The target is small ribosomal subunit protein bS6, from bacteria.

Target sequence: MPLYETMLIARQDLSPAQVDELAAGYAKIITDGDGTVLKTDNWGLKTLGYRIQKNKKGHYVLFNFDTQSPALLEMERLMRLSEDVLRYISVKVDAFAVEEEEPETTDEKKEAA

Starting nanobody (VHH), numbered sequentially along the chain: QVQLVESGGGLVQAGGSLRLSCAASRRTLSNYAMAWFRQAPGKEREFVAKIQVLIDLTTYGDSVKGRFTISRDKGKNTVYLQMDSLKPEDTAVYYCAAAGPFIRRVRESNVLYWGQGTQVTVSS

A model of the two together, with the target as the first chain:
């Protein structure tokens, strides 16, 4: 089955709980379409390189999917209609990027504008 | 596959500025996280800055925050590093790097393509 990496950028004024709920809703579209959600990685609130619809920041959530394109396309269709989603981008990949470690003990989790 | 060529290095006095360029060939930059690394004599290669083109996210190393700016020319297949308020400690070979489109942190181990490097020397 095809592999996809999808980045979701949600509007800045959502609470962490609302972001989690939003992400879970999109993941469910994939699993309802018989796909597999291999990773949901919430990068947190990040400063955008430029404003999107008056947002200076956005919540970045990375998904790794193993799914057929119809389920992905339906998820993207709903993302496009959502007022909570500033931007989404999916890339078909041959393999997921290697993230050798989650650096929990340094400022590597912080992002500068 | 992707060929990265750095330019703009040279000799500059402390407090000065330089702008580095990284031109990519054969493929557009839009599918990559682009980064600058540097290596000073006797030191390990150090992350400087990253721009994730598809998601417009920039990140800087602590030693260069506020002094360096990474940017991209949408009309060209080129990434820039504007270096201001340069210090002798910034002396290094600067390398352009490309990694996957959605990498939280670019490390030497997950870089797909490296440039050849350009020397920056900051005199006191």
């Amino acid at each position: 089955m095809p592999l996809y990496e999808t980045m979701l950028i949600a509007r800045q004024d959502l609470s962490p709980a609302q972001v989690d709920e939003l992400a879970a809703g999109y993941a469910k579209i994939i699993t309802d379409g018989d796909g597999t959600v291999l990773k949901t990685d919430n990068w947190g609130l990040k400063t955008l390189g430029y404003r999107i619809q008056k947002n200076k920041k956005g919540h970045y959530v990375l998904f790794n999917f193993d799914t057929q394109s119809p389920a992905l396309l339906e998820m993207e269709r709903l993302m496009r209609l959502s007022e909570d989603v500033l931007r989404y981008i999916s890339v078909k990949v041959d393999a997921f990027a290697v993230e050798e470690e989650e650096p929990e003990t340094t400022d590597e989790k912080k992002e500068a504008a | 596959q992707v060929q990265l060529v750095e330019s703009g290095g040279g000799l500059v006095q402390a407090g000065g500025s330089l702008r580095l360029s990284c031109a990519a060939s054969r493929r557009t930059l839009s599918n990559y996280a682009m980064a600058w690394f540097r290596q000073a004599p006797g030191k390990e290669r150090e992350f400087v800055a990253k721009i994730q083109v598809l998601i417009d996210l920039t990140t800087y190393g602590d030693s260069v925050k506020g002094r360096f700016t990474i940017s991209r020319d949408k009309g060209k297949n080129t990434v820039y590093l504007q270096m201001d308020s340069l210090k002798p400690e910034d002396t290094a070979v600067y390398y352009c790097a490309a990694a996957g489109p959605f990498i939280r942190r670019v490390r030497e181990s997950n870089v797909l393509y490296w440039g050849q490097g350009t020397q920056v020397t900051v005199s006191s």

All structures and effects on binding described here are computational predictions, not measurements.

The variant carrying F102P, in the binder's CDR3, shows a large loss of predicted affinity against the starting design. F102 lies against target strand residues E5, M7, L62, I89 and V91, a mostly hydrophobic patch. With proline, the binder cannot be placed reliably, plausibly because the small ring covers little of this patch and constrains the loop backbone.

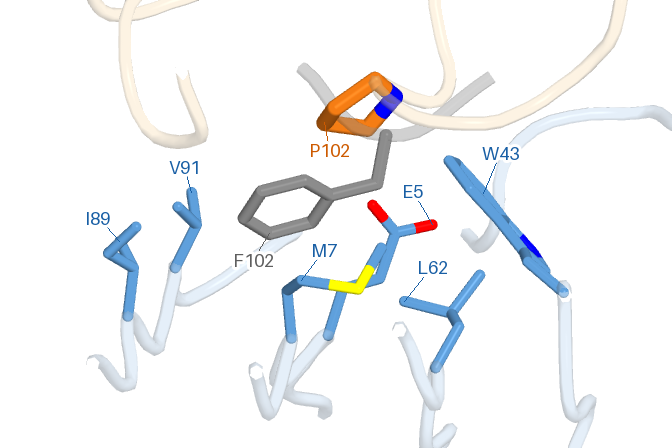
F102P laid onto the earlier pose, with the old side chain gray, the new one orange, and target residues including M7, L62, I89 and V91 blue. Throughout, dashed lines are the polar contacts of just the one model drawn; the text counts only contacts that most of the models share.

If R104S is made in CDR3, the binder is predicted to bind far worse. R104 forms a salt bridge with target D41 and rests against target W43. Serine has neither the charge nor the reach for these interactions, which may be why the variant has no well-defined pose.

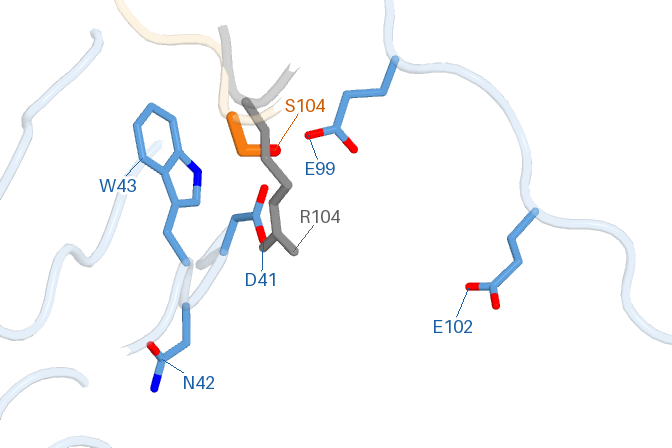
R104S with target D41, N42 and W43.

Applied to the running best, T58A/R104Y strongly disfavors predicted binding. T58, in CDR2, has no persistent target contact, whereas tyrosine at binder position 104 removes the charge that pairs with target D41. That makes R104Y the likelier cause, but the new pose is uncertain and the edits are not separated.

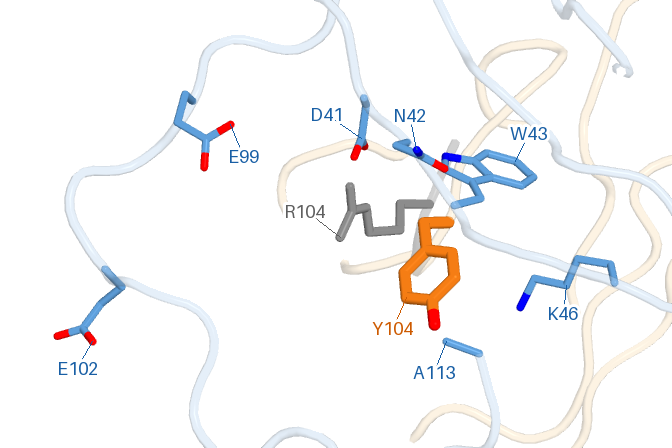
R104Y with target D41, W43 and K46.

The computed outcome of F102V is a large loss of binding, and no dependable pose emerges. Valine is nonpolar, but it is short and branches close to the backbone. It probably cannot reach far enough into the patch around target M7, L62 and V91.

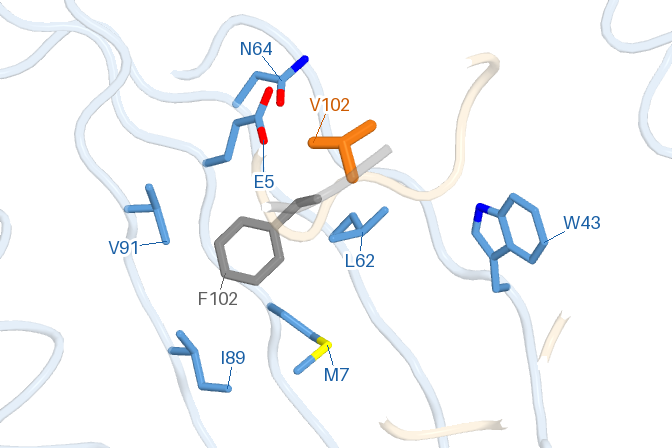
F102V with target E5, M7, L62, I89 and V91.

Variant R105H leaves predicted affinity about level. Neither arginine nor histidine at this CDR3 position holds a consistent target contact in this design, so there appears to be little to lose.

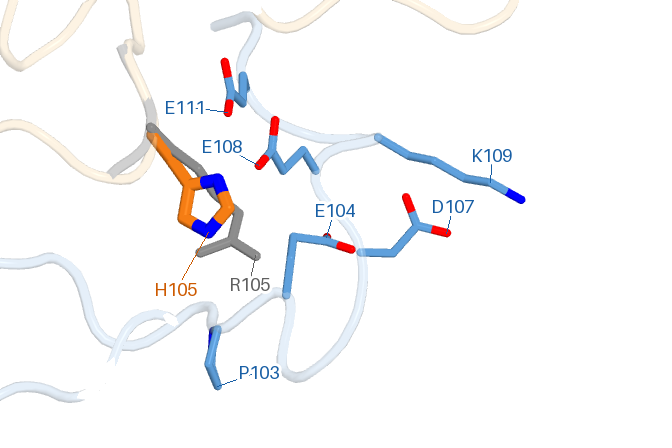
R105H with target P103, E104, E108 and E111.

With L54I in CDR2, the binder is expected to bind about equally well. Both isomers lie against target I89. The hydrogen bond from the binder's L54 backbone to target R87 disappears without evident cost, suggesting that it contributes little.

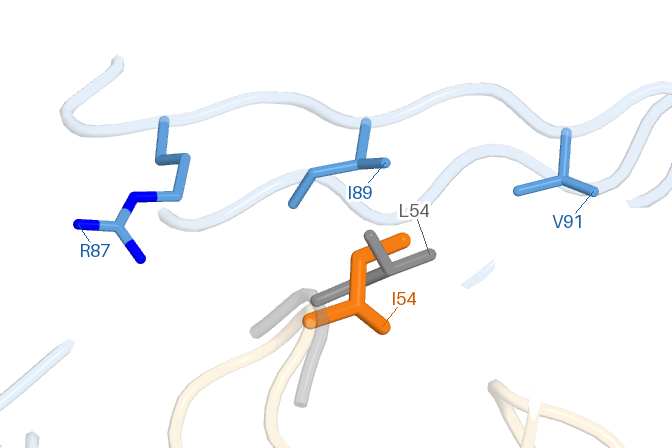
L54I with target R87, I89 and V91.

Applied to the running best, R107L is neutral for predicted binding. The CDR3 arginine forms a salt bridge with E108 in the target's acidic tail, and leucine finds no lasting partner. An ion pair with a probably mobile tail may be worth little.

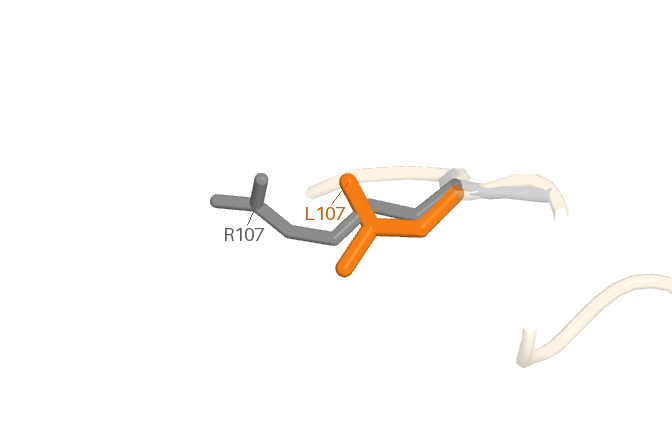
R107L, with the old binder laid onto the new pose and no target residue near enough to draw.

For R105W, the modelled outcome is essentially no change in binding. Tryptophan settles against target E102 and P103, where the arginine had no stable partner. The added contact with the tail brings no apparent benefit.

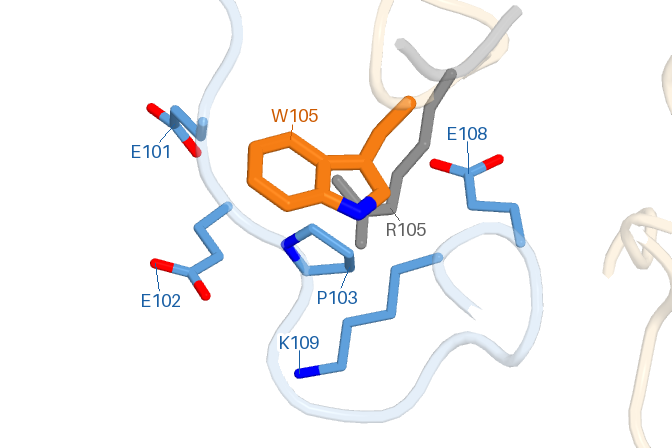
R105W with target E101, E102 and P103.

Variant L57I/R104L loses predicted affinity. L57, in CDR2, sits against target W43 and Y60, and isoleucine changes its branching, while leucine at binder position 104 cannot form the salt bridge to target D41. The pose is unresolved, and either edit could contribute. The starting design is still the running best.

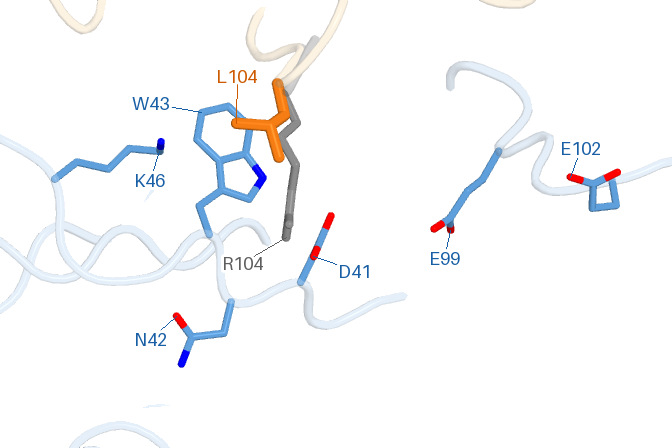
R104L with target D41, W43 and K46.

If T58I is made, the binder is predicted to bind better. Neither threonine nor isoleucine at this CDR2 position engages the target steadily, so the contacts do not explain the gain. T58I is carried forward, and its model supplies the contacts for the new running best.

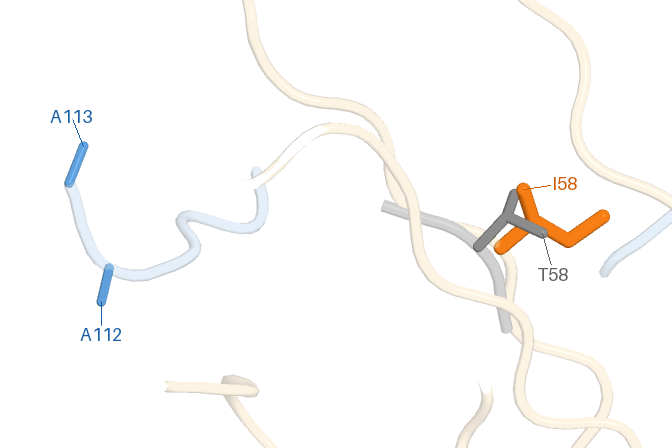
T58I with target A112 and A113.

Added to the running best, T59S has no clear effect on computed binding. T59, in CDR2, only grazes target E111, and serine, one methyl group smaller, gives up that marginal contact.

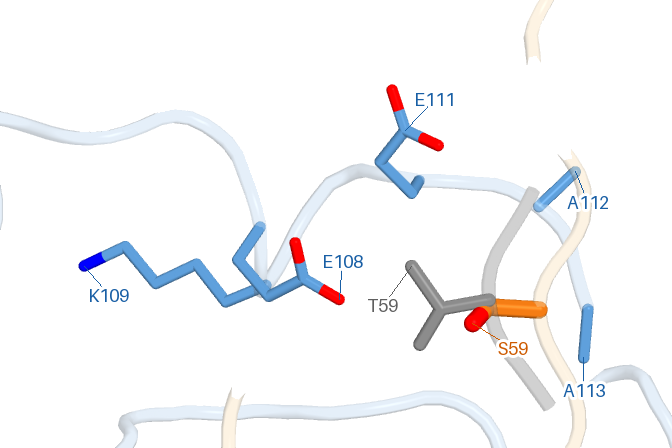
T59S with target E108, K109 and E111.

The predicted outcome of I103V/R104L, both in CDR3, is weaker binding. Binder I103 leans on target E99, whereas valine only brushes target W43 and A97. Leucine at binder position 104 stays against target W43, but loses the salt bridge to D41 and the hydrogen bonds with W43 and E99. The polar losses are a plausible cause, although this variant cannot apportion the effect.

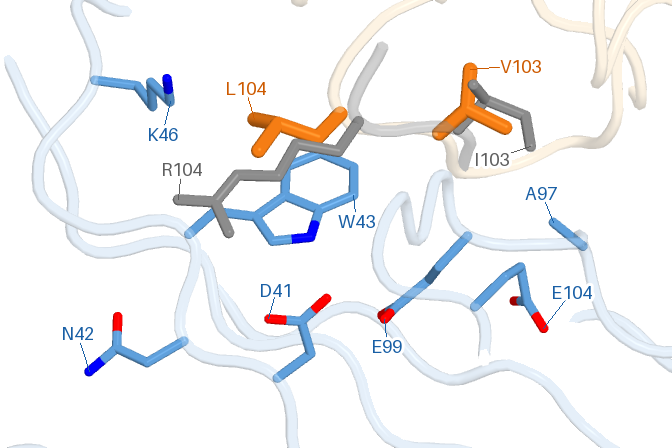
I103V/R104L with target D41, W43, A97 and E99.

Variant L57K/S109G shows a large drop in predicted affinity. Binder L57 nestles among target W43, K46 and Y60, while lysine only skims K46, T47 and Y60. In CDR3, glycine loses the faint contact of S109 with target E100. The pose shifts: binder I55 and D56 lose their hydrogen bonds to target Y60 and G49, respectively, and new contacts, including a salt bridge from D56 to target R87, do not compensate. A positive charge beside target K46 may be the cause, but L57K is not tested alone.

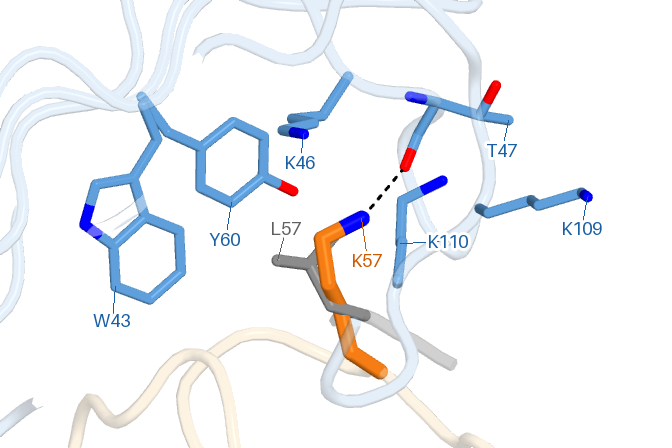
L57K with target W43, K46, T47 and Y60.

With R105L, the binder is expected to bind worse. In the running best, R105 forms a salt bridge with target E102 and lies along target K110 and E111, whereas leucine makes only glancing contact with target E99. Histidine and tryptophan are tolerated in the starting design, where R105 has no steady partner, so the cost seems to depend on whether the arginine is engaged.

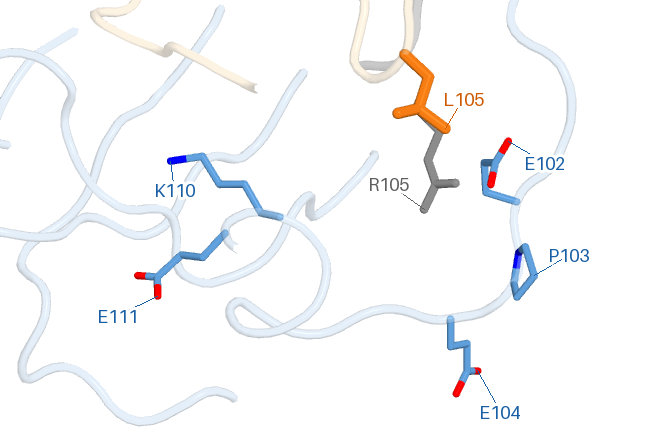
R105L with target E102, K110 and E111.

Applied alone to the running best, R104L strongly disfavors predicted binding. Leucine still contacts target W43, but the salt bridge to target D41 is gone, as are the hydrogen bond to the W43 backbone and the one from the binder's backbone to target E99. With the edit isolated, nonpolar contact appears insufficient here. The contacts do not show why the loss is larger than with I103V/R104L.

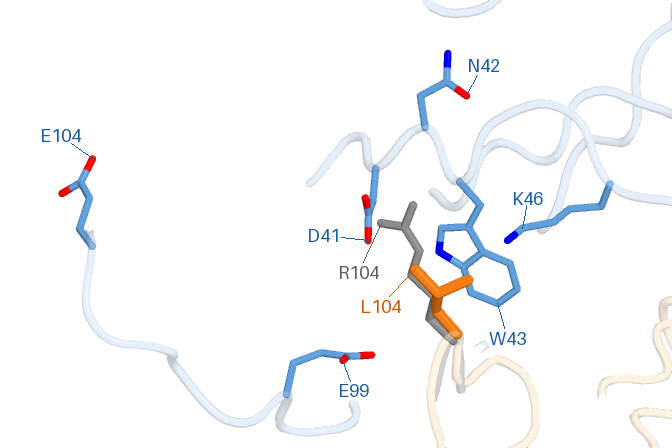
R104L with target D41, W43, K46 and E99.

The computed outcome of D56L/F102L is an improvement in binding. In CDR2, L56 keeps the backbone-to-backbone hydrogen bond with target G49 and gives up the aspartate's hydrogen bonds to the backbones of target G49 and I52. It lies against target Y50, I52 and R87, and its backbone bonds to target Y60. In CDR3, L102 retains target E5, M7, L62 and V91, losing I89 and adding T6. Leucine reaches farther than valine or proline, which may let it cover this patch. Elsewhere, binder P101 gains contact with target V91, and binder N110 hydrogen-bonds to the backbone of target V98. Neither edit can be credited alone, and both are kept.

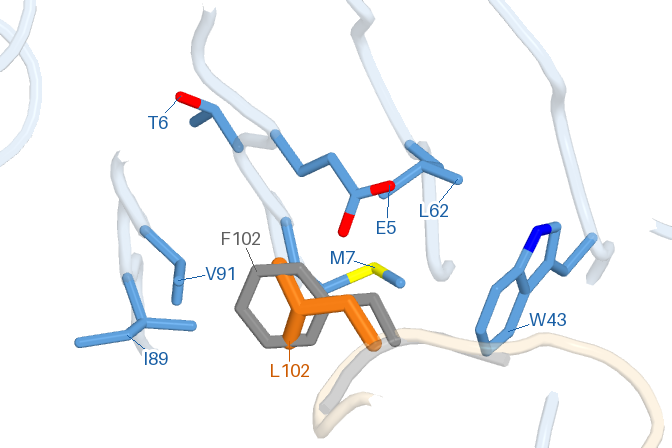
F102L with target E5, T6, M7, L62 and V91.

The best design overall is T58I/D56L/F102L. It is predicted to bind far better than the starting design, with moderate confidence in the modelled interface.

Final sequence: QVQLVESGGGLVQAGGSLRLSCAASRRTLSNYAMAWFRQAPGKEREFVAKIQVLILLITYGDSVKGRFTISRDKGKNTVYLQMDSLKPEDTAVYYCAAAGPLIRRVRESNVLYWGQGTQVTVSS

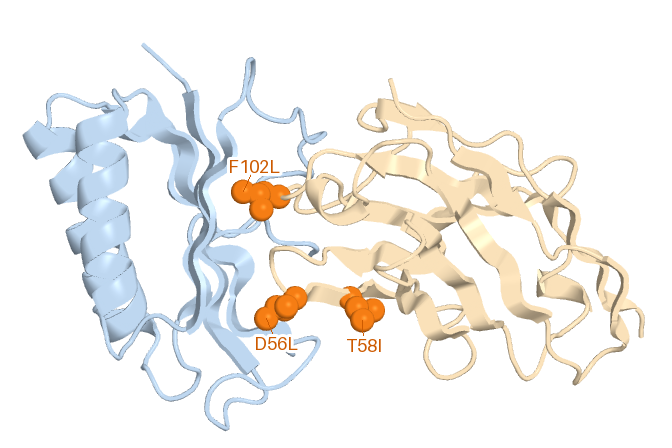
The whole final complex, with the target pale blue, the binder pale orange, and the side chains changed by T58I/D56L/F102L as orange spheres.

The predictions favor a binder that covers the target's strands and adjoining loop with nonpolar side chains from CDR2 and CDR3, alongside a well-placed positive charge. That charge is binder R104, which pairs with target D41 while lying against W43; every variant with serine, tyrosine or leucine there fares worse. Binder position 102 calls for a hydrophobic side chain long enough to meet target M7, L62 and V91. Phenylalanine serves, as does leucine in the company of D56L, whereas valine and proline are best avoided.

In CDR2, the favored arrangement keeps I55 and L57 against target W43 and Y60, and preserves the backbone hydrogen bonds to target G49 and Y60. Leucine at binder position 56 fits beside target Y50 and I52, and isoleucine at 58 helps for reasons the contacts do not reveal. Lysine at 57 is suspect, though seen only with a second edit. The conservative edits at binder positions 54 and 59 make little difference. Contacts with the target's acidic tail are a less reliable guide: adding them through binder W105 or removing them through R107L leaves predicted binding about level, although R105 appears worth keeping where it pairs with target E102.